# Designing a minibinder against a Halobacterium NUDIX protein

The target is a NUDIX domain-containing protein from Halobacterium.

Target sequence: MTGNHDTDGTDSPTDPDTLADRDGVDFRENTHEVDAAEFESATELDSHVVVGVTDDRGVLLANDGHHGWTLPAFAVDDGADWLAVASREFEVLTGTPVTVDGVERVRRREYRVPDTDDRTVVWNVVVRASPADTATLLADPESREDGTELQWFDGTPDDAPEAVADDVECVLDPNSSANERPTDGQP

Starting binder: PSRKEEFEREFEELMRKAEEAIENGSEEDRRRMIEEAEELQEKYPVFAEPYLGGFEAILKALEEP

Predicted starting complex, target first:
């Protein structure tokens, strides 16, 4: 974050391209060519902001029983303030207020149908956040959502999919872009 | 319901059936659930991608005694 936050100004956090242009942000993009049925599915995908909270214990992860252990992730609707969604939804989940410290990564995933102009874009944004003076409020983390667990991990979980592992490594070492891994696990 | 909602409903049902098979099921029940999980991923490859961690966890649990 460049120190100025303006939801309606020149650098509005409602536009992921603007976030991707900030200094120090690792911008990733991929284009997937799909058939018409897969394209229709892609138009229904949500964009997400994922929130890295780290300290001497490592990184705080969530497990909702459906996705395995991940950074806490929240859907972001078109036109929403990405940074406000991150802080608000994290507090809803954990009961702990946080401040977003910066944007670490922006992923732009485009789906297109060959030989057509059909295109849709799904965004994933990785942010770092800090509890204020209340890091001890996360010492024994407890989710406010039934069926979701919160836990501190000292590194990437053993069975994490590659994309999850990459984002966890990113928040633990924000200058690790030189160690990038293949980002497309297409079967 | 949208195709995304259909996937989510089928995934929730898969989770429920897999838990029953893990807890109380025969080897045949668990084998059937592994097949259903794989079929669901093939039916909805786009929607299943964000759920790969969840599918991996299910398959691992079904393969263990």
């Amino acid at each position: 974050m460049t120190g100025n936050h303006d939801t309606d100004g020149t650098d509005s956090p409602t536009d992921p391209d603007t976030l991707a242009d900030r200094d120090g942000v690792d911008f990733r993009e991929n284009t997937h060519e799909v058939d018409a049925a897969e394209f229709e599915s892609a138009t229904e995908l949500d964009s997400h902001v994922v929130v890295g909270v780290t300290d001497d214990r490592g990184v705080l992860l969530a497990n909702d029983g459906h996705h395995g252990w991940t950074l806490p992730a929240f859907a972001v609707d078109d036109g929403a303030d990405w940074l406000a969604v991150a802080s608000r939804e994290f507090e809803v989940l954990t009961g702990t207020p946080v401040t977003v410290d910066g944007v670490e990564r922006v992923r732009r995933r485009e789906y297109r149908v060959p030989d057509t102009d059909d295109r849709t874009v799904v965004w994933n944004v990785v942010v770092r956040a800090s509890p204020a003076d209340t890091a001890t409020l996360l010492a024994d983390p407890e989710s406010r959502e039934d069926g979701t667990e919160l836990q501190w991990f000292d590194g990437t979980p053993d069975d994490a999919p590659e994309a999850v592992a990459d984002d966890v490594e990113c928040v633990l070492d924000p200058n690790s872009s030189a160690n990038e891994r293949p980002t497309d696990g297409q079967p | 319901p949208s195709r995304k909602e259909e996937f989510e409903r089928e995934f929730e049902e898969l989770m429920r059936k897999a838990e029953e098979a893990i807890e109380n099921g025969s080897e045949e029940d668990r084998r059937r659930m592994i097949e259903e999980a794989e079929e669901l991923q093939e039916k909805y490859p786009v929607f299943a991608e964000p759920y790969l961690g969840g599918f991996e966890a299910i398959l691992k649990a079904l393969e263990e005694p």

All structures and binding outcomes here are computed predictions, not measurements.

## 1. L52E

Binder L52, in helix 3, only grazes target P161. Basically, L52E pushes predicted binding upward. Glutamate rests against P161, probably using the carbon stretch of its side chain. This design becomes the parent sequence.

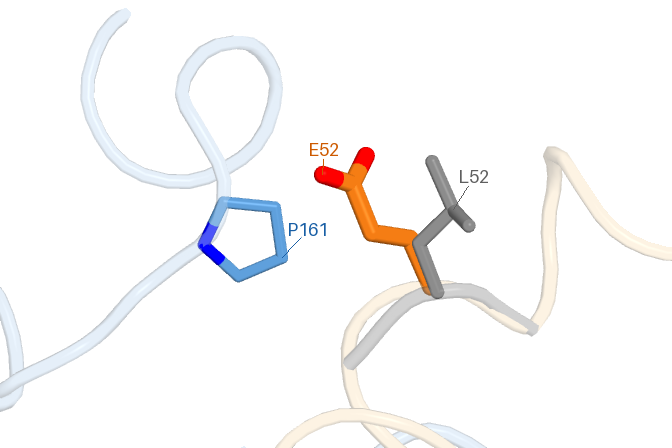
L52E beside target P161, with the old side chain gray, the new one orange and target residues blue. The close-ups each come from a single predicted structure, whose polar contacts are dashed; only those that persist from model to model count as bonds in the text.

## 2. V46P

Binder V46, early in helix 3, lies against target E38, S41, A42 and L45. With V46P, the binder is expected to bind far less tightly. Proline keeps only S41 and L45, suggesting that its ring fits the target helix less well than branched valine. V46 stays.

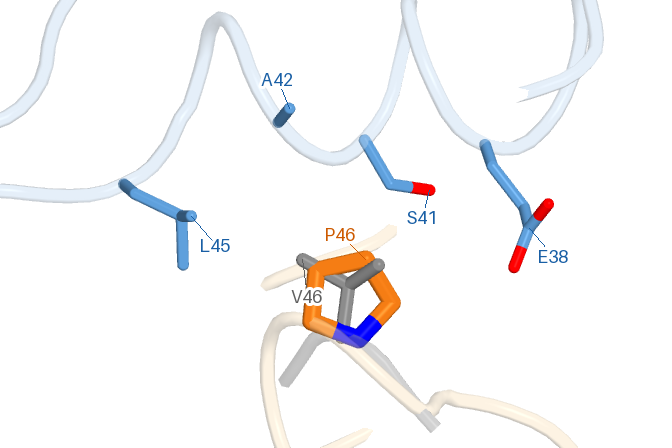
V46P with target E38, S41, A42 and L45.

## 3. R3K and E49H

Binder R3, in helix 1, hydrogen-bonds to the backbone of target A37 and, through its own backbone, to target E44. Binder E49, in helix 3, brushes target Y111. Taken together, the substitutions appear binding-neutral in the prediction. K3 holds no lasting contact, while H49 lies against target R109 and hydrogen-bonds to it. Gain may offset loss, but neither substitution is isolated, and neither is kept.

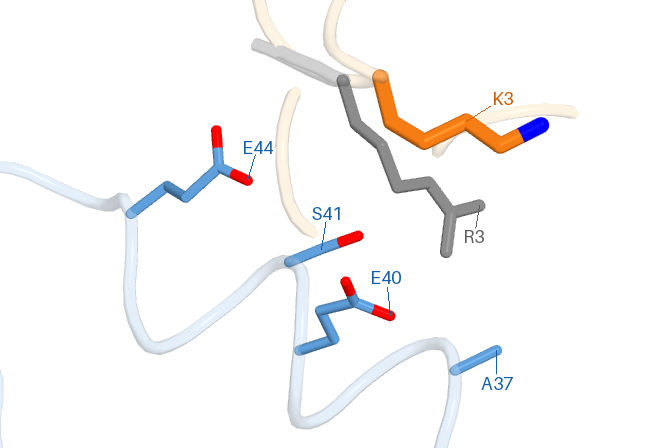
R3K with target A37, E40, S41 and E44.

## 4. R3F and E12D

Binder R3 bonds to target A37 and E44, while binder E12, also in helix 1, rests on target H66 and hydrogen-bonds to it. The pair leaves a weaker predicted binder. F3 finds no stable partner, and the shorter D12 keeps the hydrogen bond but loses the packing. Either loss could be responsible, and both substitutions are dropped.

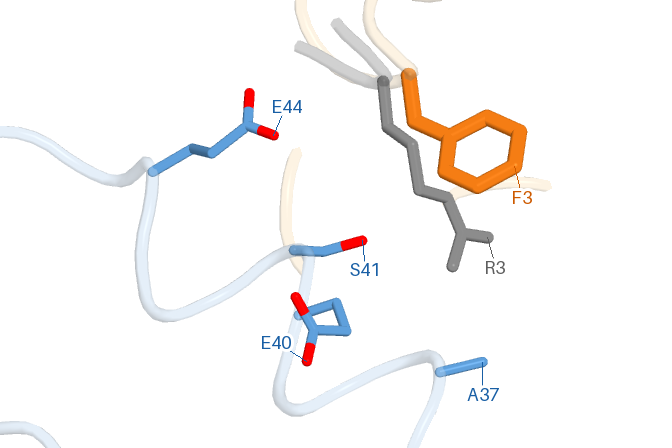
R3F with target A37, E40, S41 and E44.

## 5. G53P

Binder G53, within helix 3, lightly touches target H67, G68 and P161. Predicted binding verdict for G53P: greatly worsened. Proline reaches target V164, but it lacks a backbone NH and probably distorts the helix or crowds a close approach. Glycine remains.

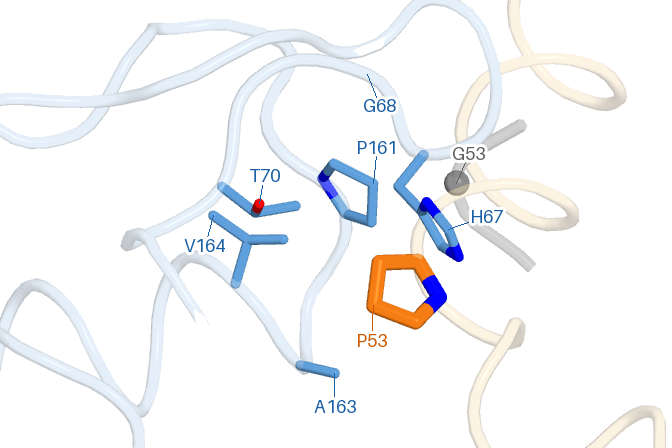
G53P with target H67, G68, T70, P161, A163 and V164.

## 6. F11V and Y51R

Binder F11, in helix 1, sits against target H66, and binder Y51, in helix 3, against H66 and H67. Basically, the pair pushes predicted binding sharply downward. The binder shifts, and V11 has no persistent contact. R51 meets target R107 and A163 and forms a salt bridge with D167, though R107 shares its positive charge. Removing both aromatic rings plausibly loosens the hold on the histidine loop, but their separate roles are unresolved. The parent sequence stands.

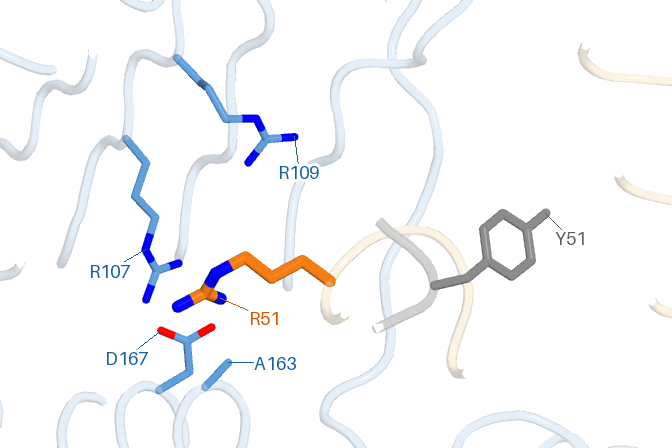
Y51R with target R107, R109, A163 and D167, with the old binder overlaid on the new pose.

## 7. K4H

Binder K4, in helix 1, lies against target E44, hydrogen-bonds to it through the backbone, and forms a salt bridge with target D46. With K4H, the binder is expected to bind less tightly. Histidine preserves the E44 contacts, but the salt bridge disappears, as does the bond from binder E12 to target H66. Which loss matters, if either, is unclear. K4 stays.

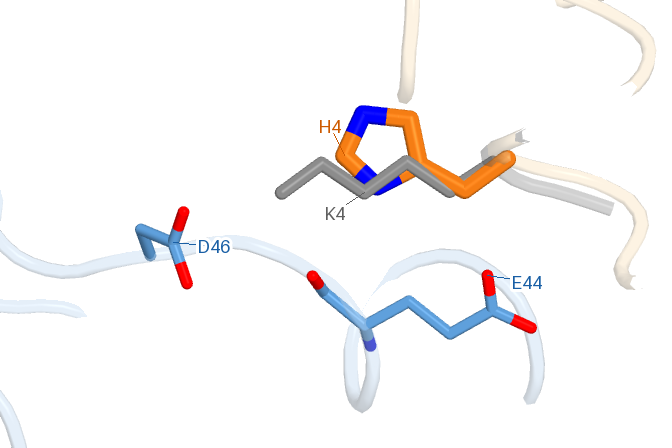
K4H with target E44 and D46.

## 8. R3Y

Binder R3 supplies hydrogen bonds to target A37 and E44. Taken on its own, R3Y appears to disfavor binding strongly in the prediction. The binder can no longer be placed reliably, so new contacts cannot be read. A rigid, neutral ring presumably suits this acidic surface less than flexible, positive arginine, which is retained.

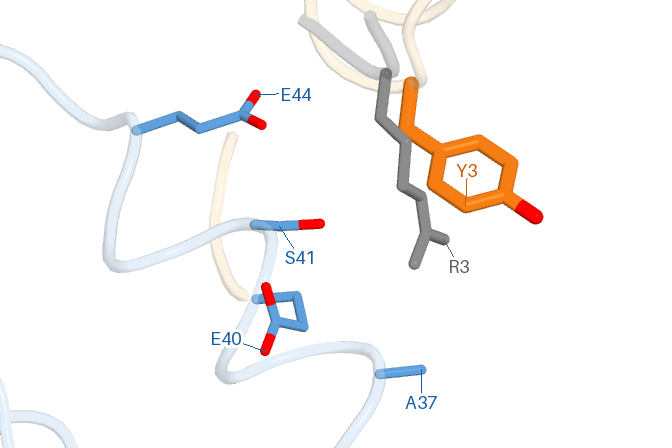
R3Y with target A37, E40, S41 and E44.

## 9. P45A

Binder P45, at the start of helix 3, skims target E38. P45A leaves a weaker predicted binder. Alanine loses that touch, which seems too small to explain the result. Proline may also help set the helix start and position neighboring V46. The substitution is discarded.

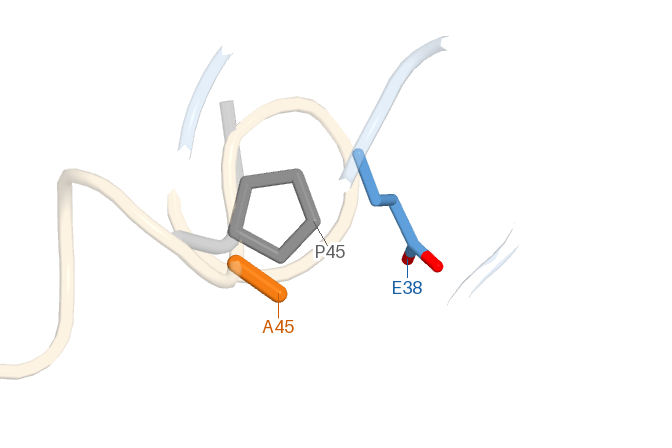
P45A with target E38.

## 10. E56M

Binder E56, in helix 3, has no consistent target contact in the parent sequence. Predicted binding verdict for E56M: improved. Methionine settles against target D159, A160 and P161. Its flexible, nonpolar chain likely covers this loop while removing a negative charge that lay near D159 in the starting design. E56M joins L52E in the parent sequence.

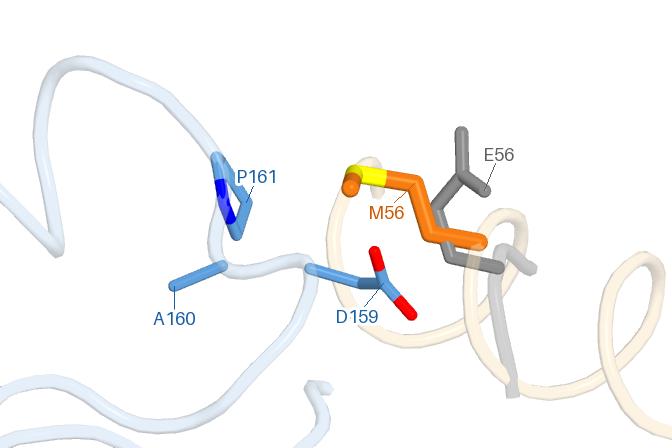
E56M with target D159, A160 and P161.

## 11. K4F

Binder K4 still contacts target E44 and pairs with target D46. Basically, K4F leaves predicted binding about where it was. Phenylalanine keeps only the backbone hydrogen bond to E44, while binder R3 gains contacts with target E40 and E44, and binder V46 with target Y111. The salt bridge thus seems dispensable, so its loss alone is a poor explanation for K4H. The parent sequence keeps K4.

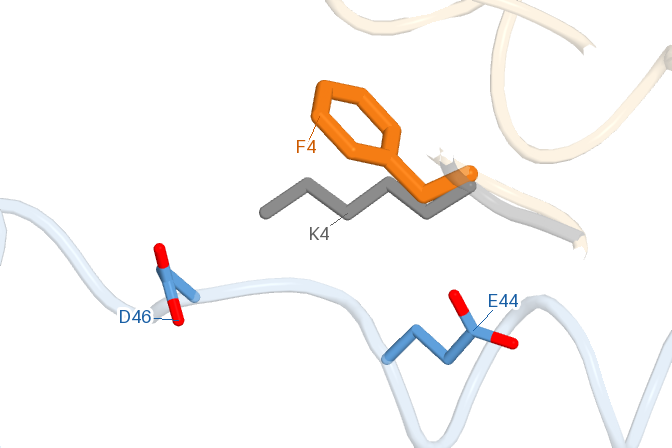
K4F with target E44 and D46.

## 12. F47L and E52I

In helix 3, binder F47 covers target S41, E44 and L45, and binder E52 rests on target P161. With both substitutions, the binder is expected to bind much less tightly. L47 retains only S41, I52 has no lasting contact, and binder M56 leaves target D159, A160 and P161. Binder R3 and V46 gain contacts, but these apparently cannot offset losses at two patches. Neither substitution can be singled out, and neither is kept.

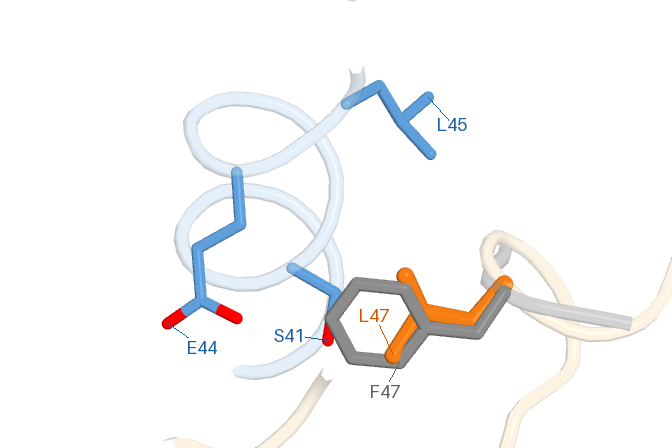
F47L with target S41, E44 and L45.

## 13. M15I and P50H

Binder M15, in helix 1, lies against target H66, and binder P50, in helix 3, grazes target L45 and H67. Taken together, the substitutions appear to favor binding in the prediction. I15 only brushes target G65 and H66, while H50 sits against L45. Binder R3 gains contacts with target A37 and a salt bridge with E38, although binder K4 loses its bridge to target D46. Better coverage of L45 or a more regular helix could help, but the credit cannot be divided. Both enter the parent sequence.

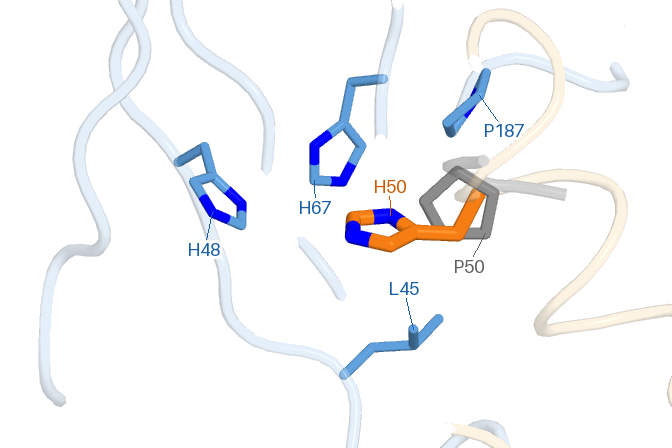
P50H with target L45, H48, H67 and P187.

## 14. Y44F

Binder Y44, in the loop before helix 3, just reaches target E38. Y44F leaves an about equally good predicted binder. Phenylalanine makes the same faint contact, suggesting that the hydroxyl adds little, though binder R3 loses its backbone bond to target E44. Y44 stays.

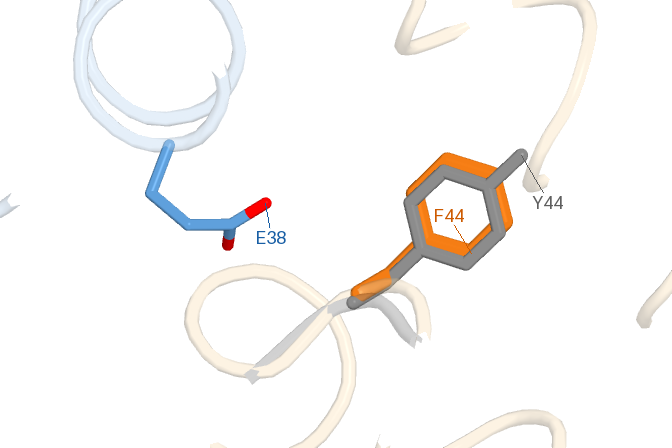
Y44F with target E38.

## 15. E52L

Binder E52 lies against target P161, and E52L restores the starting residue. Predicted binding verdict: greatly worsened. Leucine makes no stable contact, and binder F11 and E12 lose contacts with target H66, as F11 moves to H67. As in design 1, glutamate seems to seat the binder better, although one proline contact hardly explains so large a difference. E52 remains.

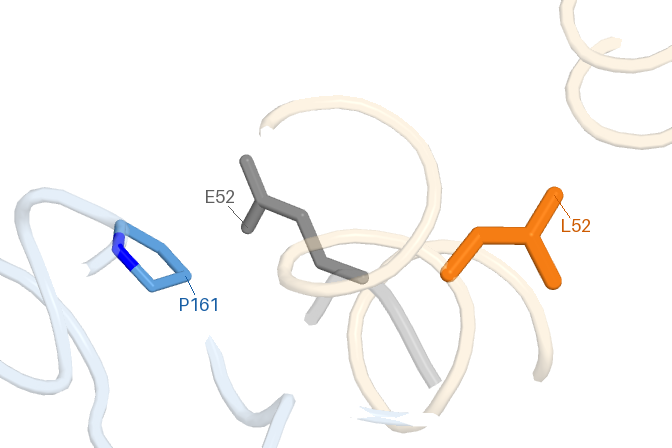
E52L beside target P161.

## What the predictions favor

Design 13 is the best overall. It carries M15I, P50H, L52E and E56M, has a confidently modelled interface, and is predicted to bind far better than the start.

Final binder: PSRKEEFEREFEELIRKAEEAIENGSEEDRRRMIEEAEELQEKYPVFAEHYEGGFMAILKALEEP

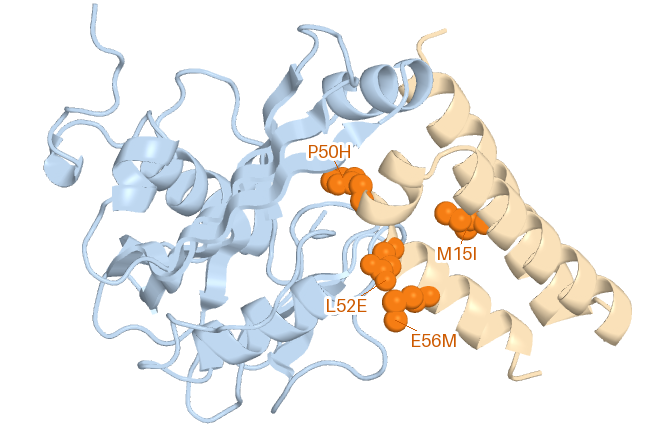
The final complex, with the target pale blue, the binder pale orange and side chains that differ from the start as orange spheres.

Along target A37 to L45, the predictions favor binder arginine at 3 for hydrogen bonds and charge pairing, proline at 45 and branched valine at 46. Binder F47 and H50 cover target L45, though neither was tested alone. Binder position 4 contributes a backbone bond and accepts lysine or phenylalanine better than histidine.

At target H66 and H67, the favored designs keep binder aromatics at 11 and 51 and glutamate at 12, on evidence from paired substitutions. At target D159 to P161, they use binder glutamate at 52 and flexible, nonpolar methionine at 56, with K60 pairing with D159.

The predictions argue against binder proline at 46 or 53, an aromatic ring at 3, alanine at 45, leucine at 52, and removing both aromatics at 11 and 51.